Reshaping an antibody interface on a glutaredoxin family protein

The surface covered by this antibody Fv lay on a glutaredoxin family protein from Mesobacillus zeae. It combined a helical patch of hydrophobic and polar side chains with neighbouring loops, where aromatic rings and stretches of backbone were within reach. All structures and outcomes here came from a prediction model, not from measurement, and may not reflect real binding.

Target sequence: MRLMGREVIVYTMEHCKFCEEEKEWLKSRGIPYEERNIVDNPSYLHDLEKRGVYGTPFTLIREDAGEEKAIKGFNQDVLEEYLGGMAKR

Starting antibody: VH: QVHLVQSGAEVKKPGASVKVSCKASGYVSHTYELHWVRQAPGQRLEWMGWISPYFGDTRYSQKFQDRVTITRDTSASTAYMELSSLRSEDTAVYYCALINRWERTPDSIIWGQGTMVTVSS VL: DIVMTQSPDSLAVSLGERATINCKSSQNLLDDGGFNNYLAWYQQKPGQPPKLLFYWVSNRASGVPDRFSGSGSGTDFTLTISSLQAEDVAVYYCHQMHGSPSTFGGGTKVEIK

Predicted structure:
């Protein structure tokens, strides 16, 4: 989902502790995101394989200007750096 | 729950090709990779390549990329490994294995029974 | 490619004593943000396919006796047999599936002293 010209996509899978922690982090800060469960939808797994990514969570932050930031795993410092300005009270 | 059954032993002459099959006895989800691994007598396990049974994508070890072709027949739940220009040093047991690098379950790694390929003059 | 180095190449252990097998990777198997060490241990007896002992370092496969344990992280991994039994005579392999291609250690032959 897009908010303020940003799209946040989180690739997840079943039984993924850090996926749940990242989703809670995003929810607690009011940051909208699209969850892409790789077990539910084969095309999402294929997206990761094409990027050479073999783990979850994997987060994409897309800007309207075409810039994309990729974050491997639940890295709070990096998430705060790129998404801290989106957090609302 | 999924079992892998490989084709029977083969004897080949140098210069020939061999095609080994690996049939899965159940549904294989998109999270699995099917790998081919060989073991020459007294040697370590040696990775040859893999195929995604669901997507059809392949990757090959650099050592084998000029001689190996990995394919699958989705309707038959079967993968194939063909090794061409056989040499005596290709004498080995050839294994297929289903590997799920995404899910942490006991079923994440399943081996076939092995296929002996003997290359002799 | 990630190189997996096992030590020792062979190991002779008296029945009931501890056997320790080490596996070292040429690259850290932990990625940024907690992508996991995908390292497996196998037991292989002559004429048989490898039998899975542990997946994801320390997760025990079905039917593996309690005397076996897997541990480690990063670059250093260990398979331990706390009290060696006669049926444990085999070659043991580590296998990383963290990178592509996946790669195997050279094996450790365990024998009864």
């Amino acid at each position: 989902m897009r908010l303020m010209g940003r799209e946040v996509i989180v690739y997840t899978m079943e039984h993924c502790k850090f996926c749940e922690e990242e989703k809670e982090w995003l929810k607690s800060r009011g940051i909208p995101y699209e969850e892409r469960n790789i077990v539910d939808n084969p095309s999402y797994l294929h997206d990761l394989e094409k990027r050479g990514v073999y783990g979850t969570p994997f987060t994409l932050i897309r800007e309207d200007a075409g810039e994309e930031k990729a974050i491997k795993g639940f890295n709070q410092d990096v998430l705060e750096e790129y998404l801290g300005g989106m957090a609302k009270r | 729950q999924v079992h892998l059954v490989q084709s029977g032993a083969e004897v080949k002459k140098p210069g020939a090709s061999v095609k080994v099959s690996c049939k899965a006895s159940g549904y294989v989800s998109h999270t699995y990779e099917l790998h081919w691994v060989r073991q020459a007598p007294g040697q370590r396990l040696e990775w040859m390549g893999w195929i995604s049974p669901y997507f059809g994508d392949t990757r090959y070890s650099q050592k084998f990329q000029d001689r190996v072709t990995i394919t699958r027949d989705t309707s038959a739940s079967t993968a194939y490994m063909e090794l061409s220009s056989l040499r005596s040093e290709d004498t080995a047991v050839y294994y297929c294995a289903l590997i799920n690098r995404w899910e942490r379950t006991p079923d994440s790694i399943i081996w076939g029974q092995g296929t002996m390929v003997t290359v002799s003059s | 490619d990630i190189v997996m180095t096992q030590s020792p190449d062979s190991l002779a252990v008296s029945l009931g004593e501890r056997a320790t097998i080490n596996c070292k990777s040429s690259q850290n198997l932990l990625d940024d943000g907690g992508f996991n060490n995908y390292l497996a241990w196998y037991q292989q007896k002559p004429g048989q396919p490898p039998k899975l002992l542990f997946y994801w370092v320390s997760n025990r496969a079905s039917g593996v006796p309690d005397r076996f344990s897997g541990s480690g992280s990063g670059t250093d991994f260990t398979l331990t047999i706390s009290s060696l039994q006669a049926e444990d005579v085999a070659v043991y392999y580590c296998h990383q599936m963290h990178g592509s291609p996946s790669t195997f250690g050279g094996g450790t032959k365990v024998e009864i002293k």

Numbering runs sequentially along each chain shown. At the start, heavy-chain CDR-H1 and CDR-H2 lay over the helical patch around target P42, L45 and H46. CDR-H3 reached between that patch and the loop carrying target Y54, and light-chain CDR-L1 lay near target G55, T56, K72 and G73.

The first candidate was light-chain G34D, in CDR-L1, where the glycine only grazed target F18. Against the starting design, the predicted outcome was a loss. The aspartate rested on F18, and a carboxylate was probably a poor partner for that nonpolar ring.

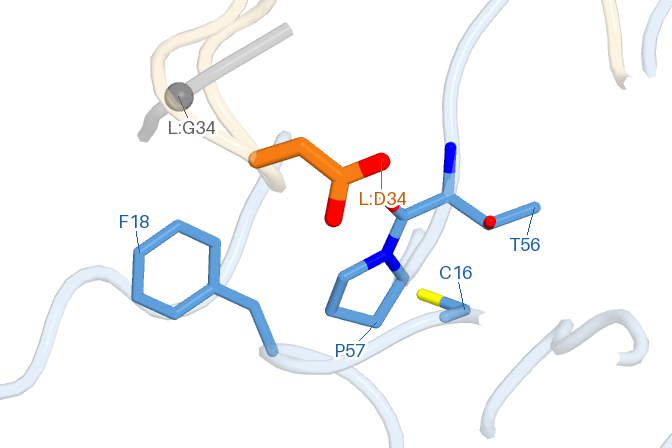
Light-chain G34D near target F18 and T56, with the old side chain gray, the new one orange and target residues blue. Throughout, dashed lines are the polar contacts of just the one model drawn; the text counts only contacts that most of the models share.

Heavy-chain R101I replaced a CDR-H3 arginine that lay against target Y54. The model suggested that this left affinity far lower than before. No reliable pose emerged. Arginine can lay its long chain and flat guanidinium along an aromatic ring, which a short, branched isoleucine presumably could not imitate.

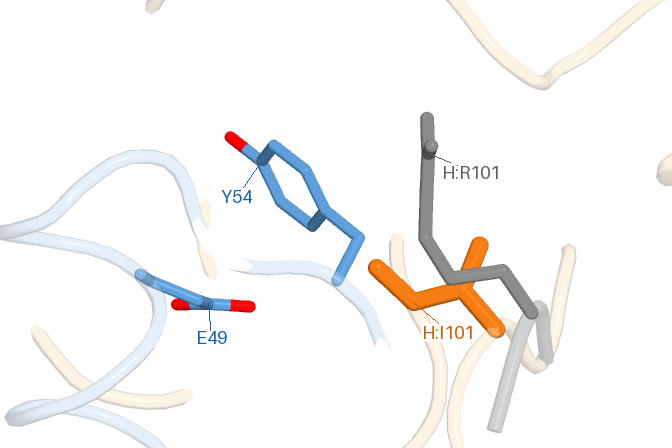
Heavy-chain R101I, overlaid on the earlier design's pose, with target E49 and Y54.

Light-chain F35S removed a CDR-L1 ring that touched target G55, T56, K72 and G73. The mutant was expected to bind about as avidly as the running best, and it was not kept. The serine merely brushed T56, so the ring seemed to contribute little in this arrangement of the loop.

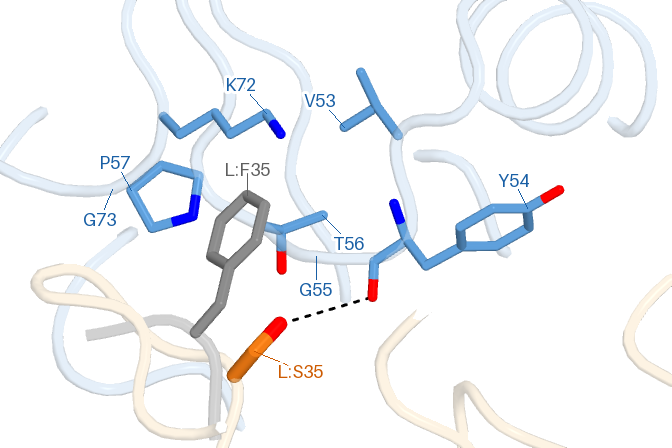
Light-chain F35S beside target G55, T56, K72 and G73.

Next came heavy-chain H30F, in CDR-H1. The histidine hydrogen-bonded to the backbone of target I38 and leaned on V39, P42 and L45. This binder was predicted to bind more strongly, and it became the running best. Phenylalanine gave up the hydrogen bond, kept the nonpolar contacts and reached target N41, while heavy-chain R59 settled against target Y54. Covering this greasy patch with a nonpolar ring was apparently worth more than the polar bond.

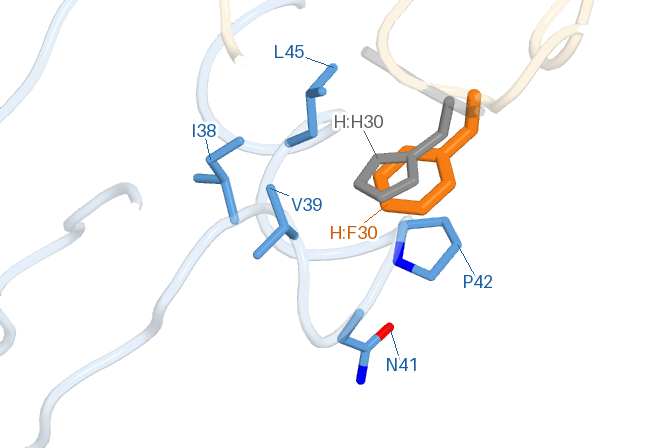
Heavy-chain H30F among target I38, V39, N41, P42 and L45.

Heavy-chain F55S changed the CDR-H2 phenylalanine covering target P42, L45 and H46. Carrying it, the binder was modelled to bind far worse than the running best. Serine made no lasting contact, and heavy-chain R59 no longer lay against target Y54. A small polar group probably left the helical patch uncovered.

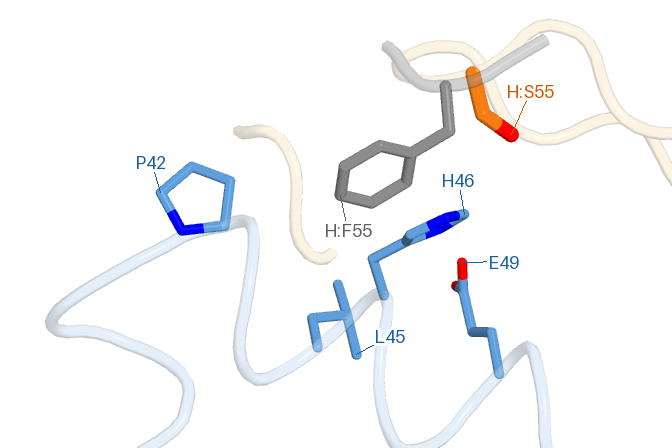
Heavy-chain F55S facing target P42, L45 and H46.

Heavy-chain F55G took away the same side chain, over target P42, L45 and H46, altogether. It greatly worsened predicted binding. The model could not place this antibody with confidence, consistent with a need for bulk here, although glycine may also have loosened the loop.

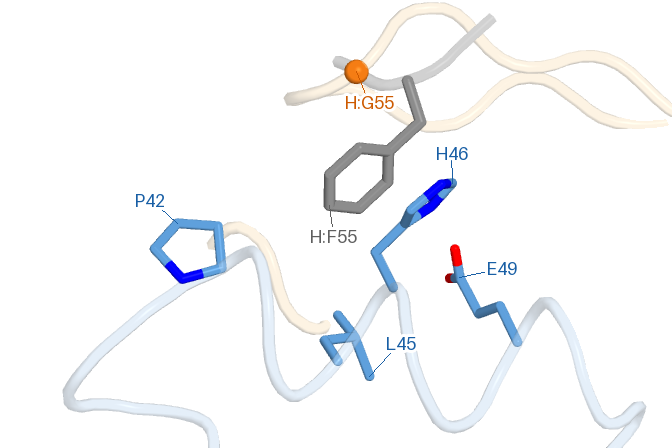
Heavy-chain F55G with target P42, L45, H46 and E49.

Heavy-chain F55H offered target P42, L45 and H46 a smaller, more polar ring in place of the phenylalanine. Relative to the running best, the computed outcome was a loss. Histidine held on to H46 alone. Light-chain S100 gained contact with target Y54 as heavy-chain R59 stopped resting on it. The penalty was milder than with serine or glycine, suggesting that a ring helped but that covering P42 and L45 took a larger, more hydrophobic one.

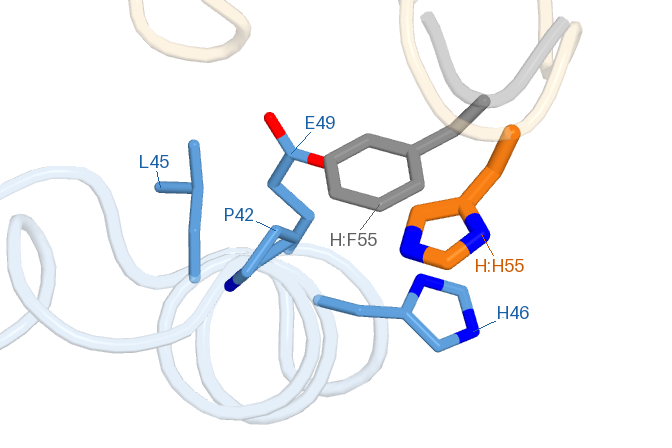
Heavy-chain F55H next to target P42, L45 and H46.

Heavy-chain W102A truncated the CDR-H3 tryptophan that nestled among target I38, L45, L48, Y54 and G55. The model put affinity far lower than before, and it found no convincing pose. The indole had bridged the helical patch and the adjoining loop, so a methyl group probably left a gap at the centre of the interface.

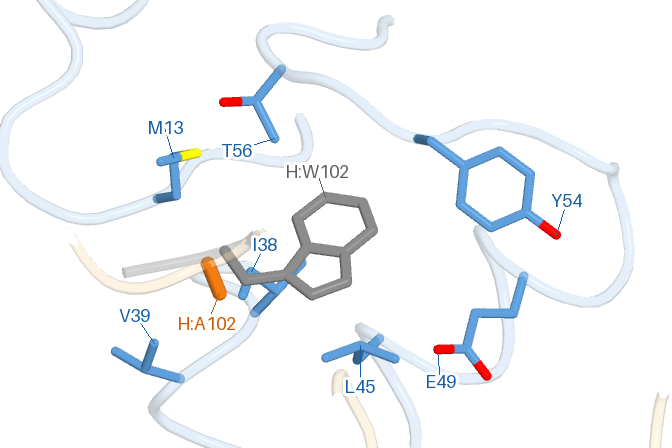
Heavy-chain W102A, overlaid on the earlier design's pose, with target I38, L45 and Y54.

Heavy-chain D57S altered a CDR-H2 aspartate that hydrogen-bonded to target H46 while sitting close to the like charge of E49. The mutant was expected to bind far less avidly than the running best. Its placement was uncertain. Any relief of repulsion seemed to count for less than the bond to H46, which the shorter, neutral serine may have been unable to maintain.

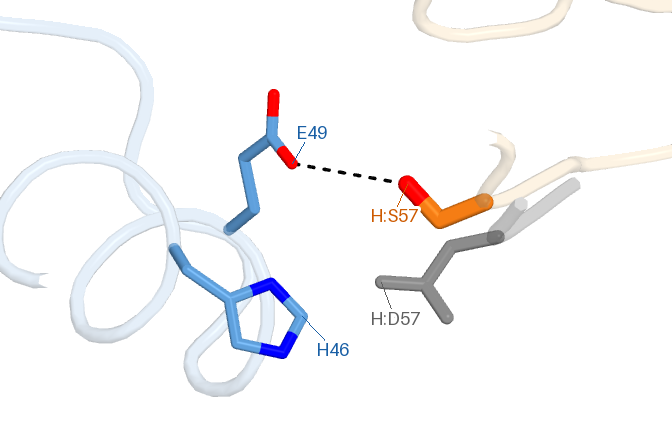
Heavy-chain D57S near target H46 and E49.

Light-chain G34M added a side chain where the glycine had only faint contact with target F18 and T56. This binder was predicted to bind more strongly, and it became the running best, with heavy-chain H30F retained. Methionine lay along target G55, K72 and G73, largely the surface that light-chain F35 had occupied. That phenylalanine now sat against target M13, C16 and F18, and its backbone hydrogen-bonded to the backbone of T56. The gain probably came from this reseating of CDR-L1 as well as from the methionine itself.

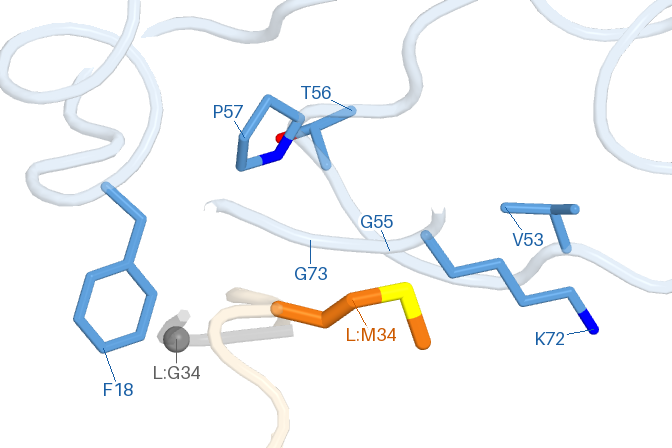
Light-chain G34M alongside target G55, K72 and G73.

Light-chain M34L then exchanged that methionine, on target G55, K72 and G73, for a branched residue of similar size. With it, the binder was modelled to bind far worse than the running best. Leucine touched G55, T56 and G73, but light-chain L30 left target F18, light-chain W56 left target M13, and light-chain N36 lost its hydrogen bond to the backbone of target Y54. Hydrophobicity alone was apparently not enough, and methionine's slender, flexible chain may have let its neighbours settle in a way that leucine did not.

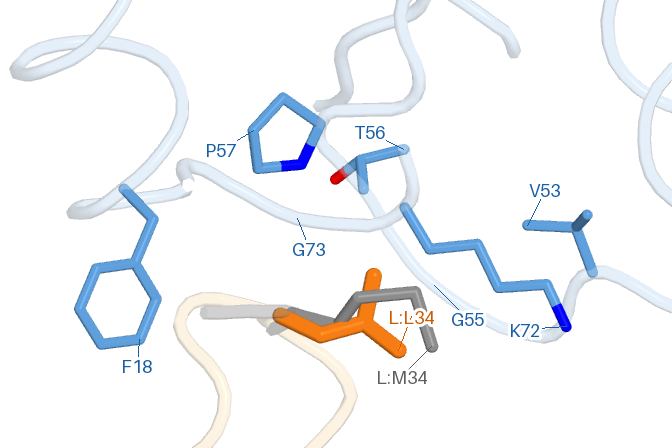
Light-chain M34L with target G55, T56, K72 and G73.

Heavy-chain R104T shortened a CDR-H3 arginine that rested on target H15. It sharply worsened predicted binding. Threonine scarcely reached H15, and the bond from light-chain N36 to the target Y54 backbone disappeared. The arginine's length may have both supplied a contact and helped keep the neighbouring light-chain loop in place.

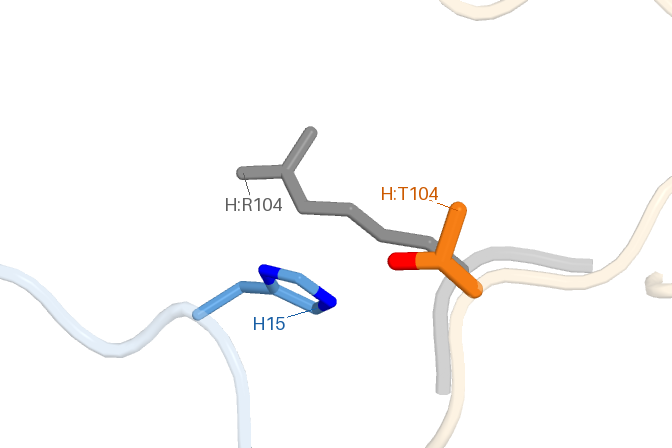
Heavy-chain R104T opposite target H15.

Heavy-chain D57R reversed the charge of the aspartate that bonded to target H46 near E49. Compared with the running best, the predicted outcome was a large loss. No dependable pose was found, although a positive charge beside E49 looked attractive on paper. Together with the serine result, this suggested that the position needed a compact hydrogen-bond acceptor for H46 more than it needed a charge complementary to E49.

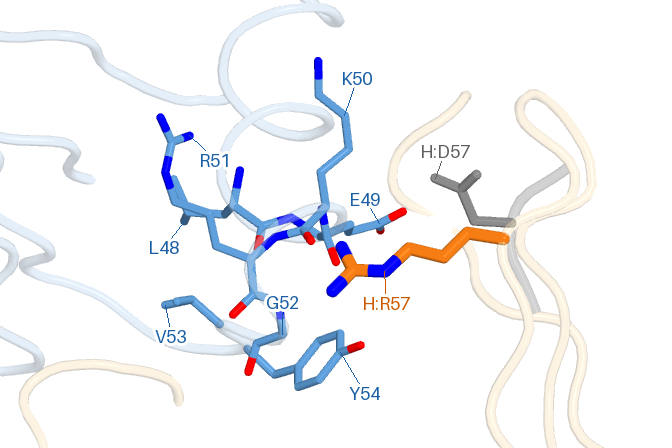
Heavy-chain D57R, overlaid on the earlier design's pose, near target E49, K50 and Y54.

Light-chain N36M replaced the CDR-L1 asparagine that hydrogen-bonded to the backbone of target Y54. The model suggested lower affinity than before. Methionine lay against Y54 and G55 but could not reproduce the bond, and nonpolar contact was probably a poor substitute for satisfying that backbone group.

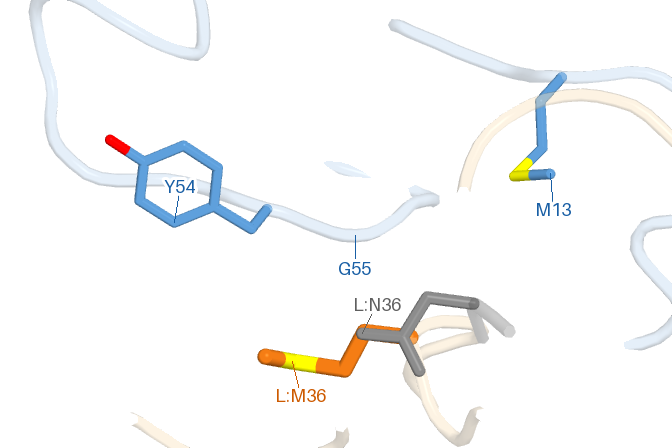
Light-chain N36M beside target M13, Y54 and G55.

Light-chain F35G removed the ring now seated on target M13, C16 and F18, at a residue whose backbone bonded to T56. The mutant was expected to bind less avidly than the running best. The backbone bond survived and light-chain N36 picked up target M13, but the ring's contacts vanished. Light-chain L30 also left target F18, light-chain M34 left target G73, and heavy-chain F55 left target E49. Serine had been tolerated here before light-chain G34M, so the ring probably mattered more in its new seat, though glycine's flexibility could also have contributed.

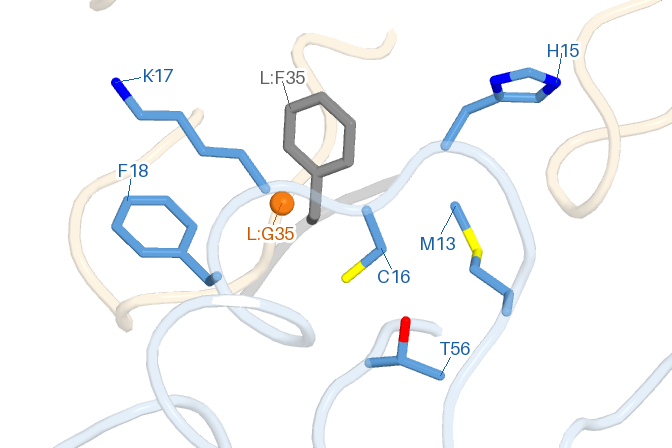
Light-chain F35G with target M13, C16, F18 and T56.

Heavy-chain F30W enlarged the ring lying on target V39, P42 and L45. This binder was predicted to bind about as strongly as the running best, which stayed unchanged. Tryptophan touched the same residues, so the patch seemed to accept a larger aromatic without rewarding the extra area.

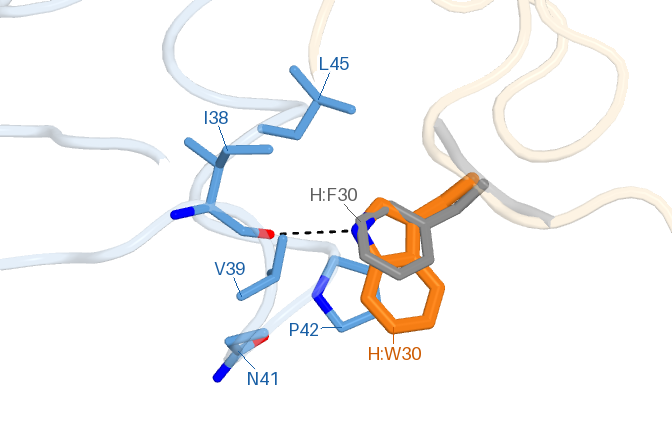
Heavy-chain F30W over target V39, P42 and L45.

Light-chain G33K changed a CDR-L1 glycine whose backbone hydrogen-bonded to that of target F74. Carrying it, the binder was modelled to bind worse than the running best. Lysine kept the bond and added contact with target F18 and F74, while light-chain M34 gained target T56. These contacts did not explain the loss. Possibly the charge sat poorly among aromatic rings, or the loop preferred glycine's backbone freedom.

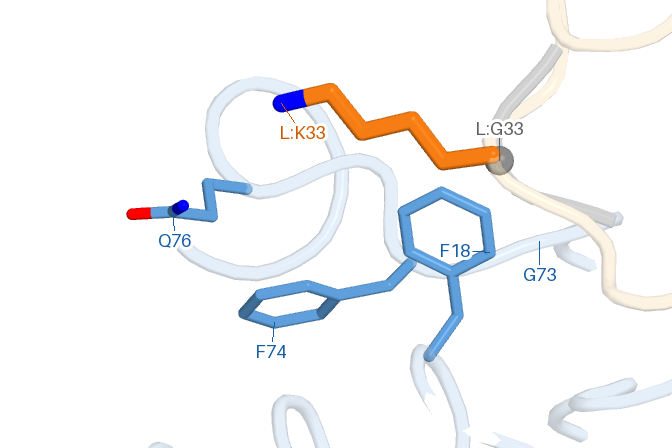
Light-chain G33K near target F18, G73 and F74.

Heavy-chain W102M put a flexible hydrophobic chain in place of the indole among target I38, L45, L48, Y54 and G55. It greatly weakened predicted binding. Methionine kept I38, L45 and Y54 but missed L48 and G55. Target Y54 also lost its contact with heavy-chain W50 and its hydrogen bond with heavy-chain R59, and light-chain L30 left target F18. As with alanine, the likely explanation was that the site needed the breadth and rigidity of tryptophan.

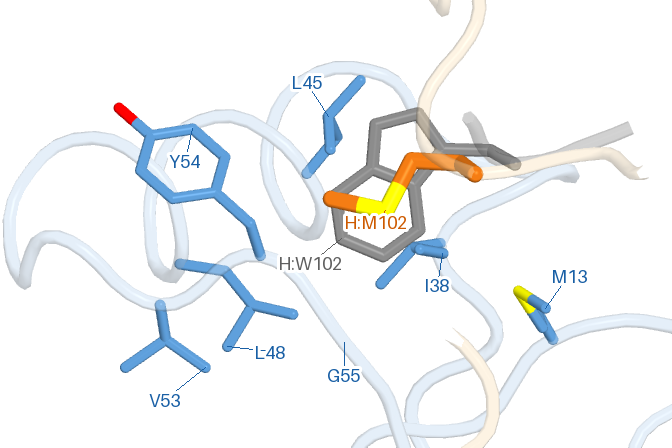
Heavy-chain W102M among target I38, L45, L48, Y54 and G55.

The best design overall carried heavy-chain H30F and light-chain G34M. It was predicted to bind far better than the starting antibody, with a confidently modelled interface.

Final antibody: VH: QVHLVQSGAEVKKPGASVKVSCKASGYVSFTYELHWVRQAPGQRLEWMGWISPYFGDTRYSQKFQDRVTITRDTSASTAYMELSSLRSEDTAVYYCALINRWERTPDSIIWGQGTMVTVSS VL: DIVMTQSPDSLAVSLGERATINCKSSQNLLDDGMFNNYLAWYQQKPGQPPKLLFYWVSNRASGVPDRFSGSGSGTDFTLTISSLQAEDVAVYYCHQMHGSPSTFGGGTKVEIK

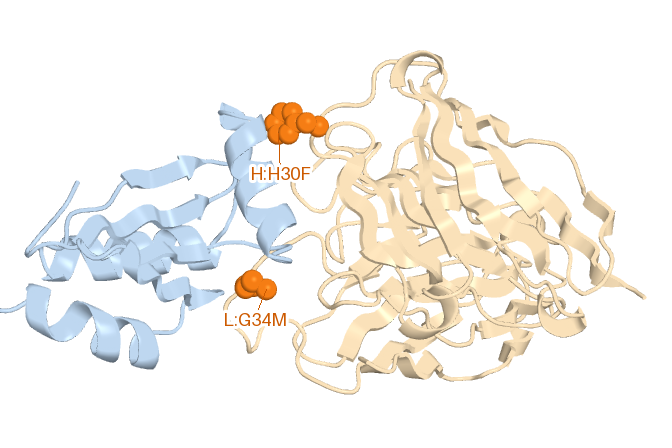
The whole final complex, with the target pale blue, the binder pale orange and the side chains that differ from the start as orange spheres.

On this target, the predictions favored broad aromatic cover for the helical patch: phenylalanine or tryptophan at heavy-chain 30 over target V39, P42 and L45, phenylalanine at heavy-chain 55 over target P42, L45 and H46, and tryptophan at heavy-chain 102 bridging to target Y54. Around that core they favored the long arginines at heavy-chain 101 and 104, against target Y54 and H15, and aspartate at heavy-chain 57 for target H46, despite the nearby E49.

In the light chain, they favored an unbranched methionine at 34 along target G55, K72 and G73, together with phenylalanine at 35 on target M13, C16 and F18. Glycine at 33 and asparagine at 36 were preferred for their places against the target's backbone. The changes to avoid, by these predictions, were shrinking the seated aromatics or the arginines, giving up the hydrogen bonds to target H46 and the Y54 backbone, branching at light-chain 34, and adding charge to CDR-L1 beside target F18.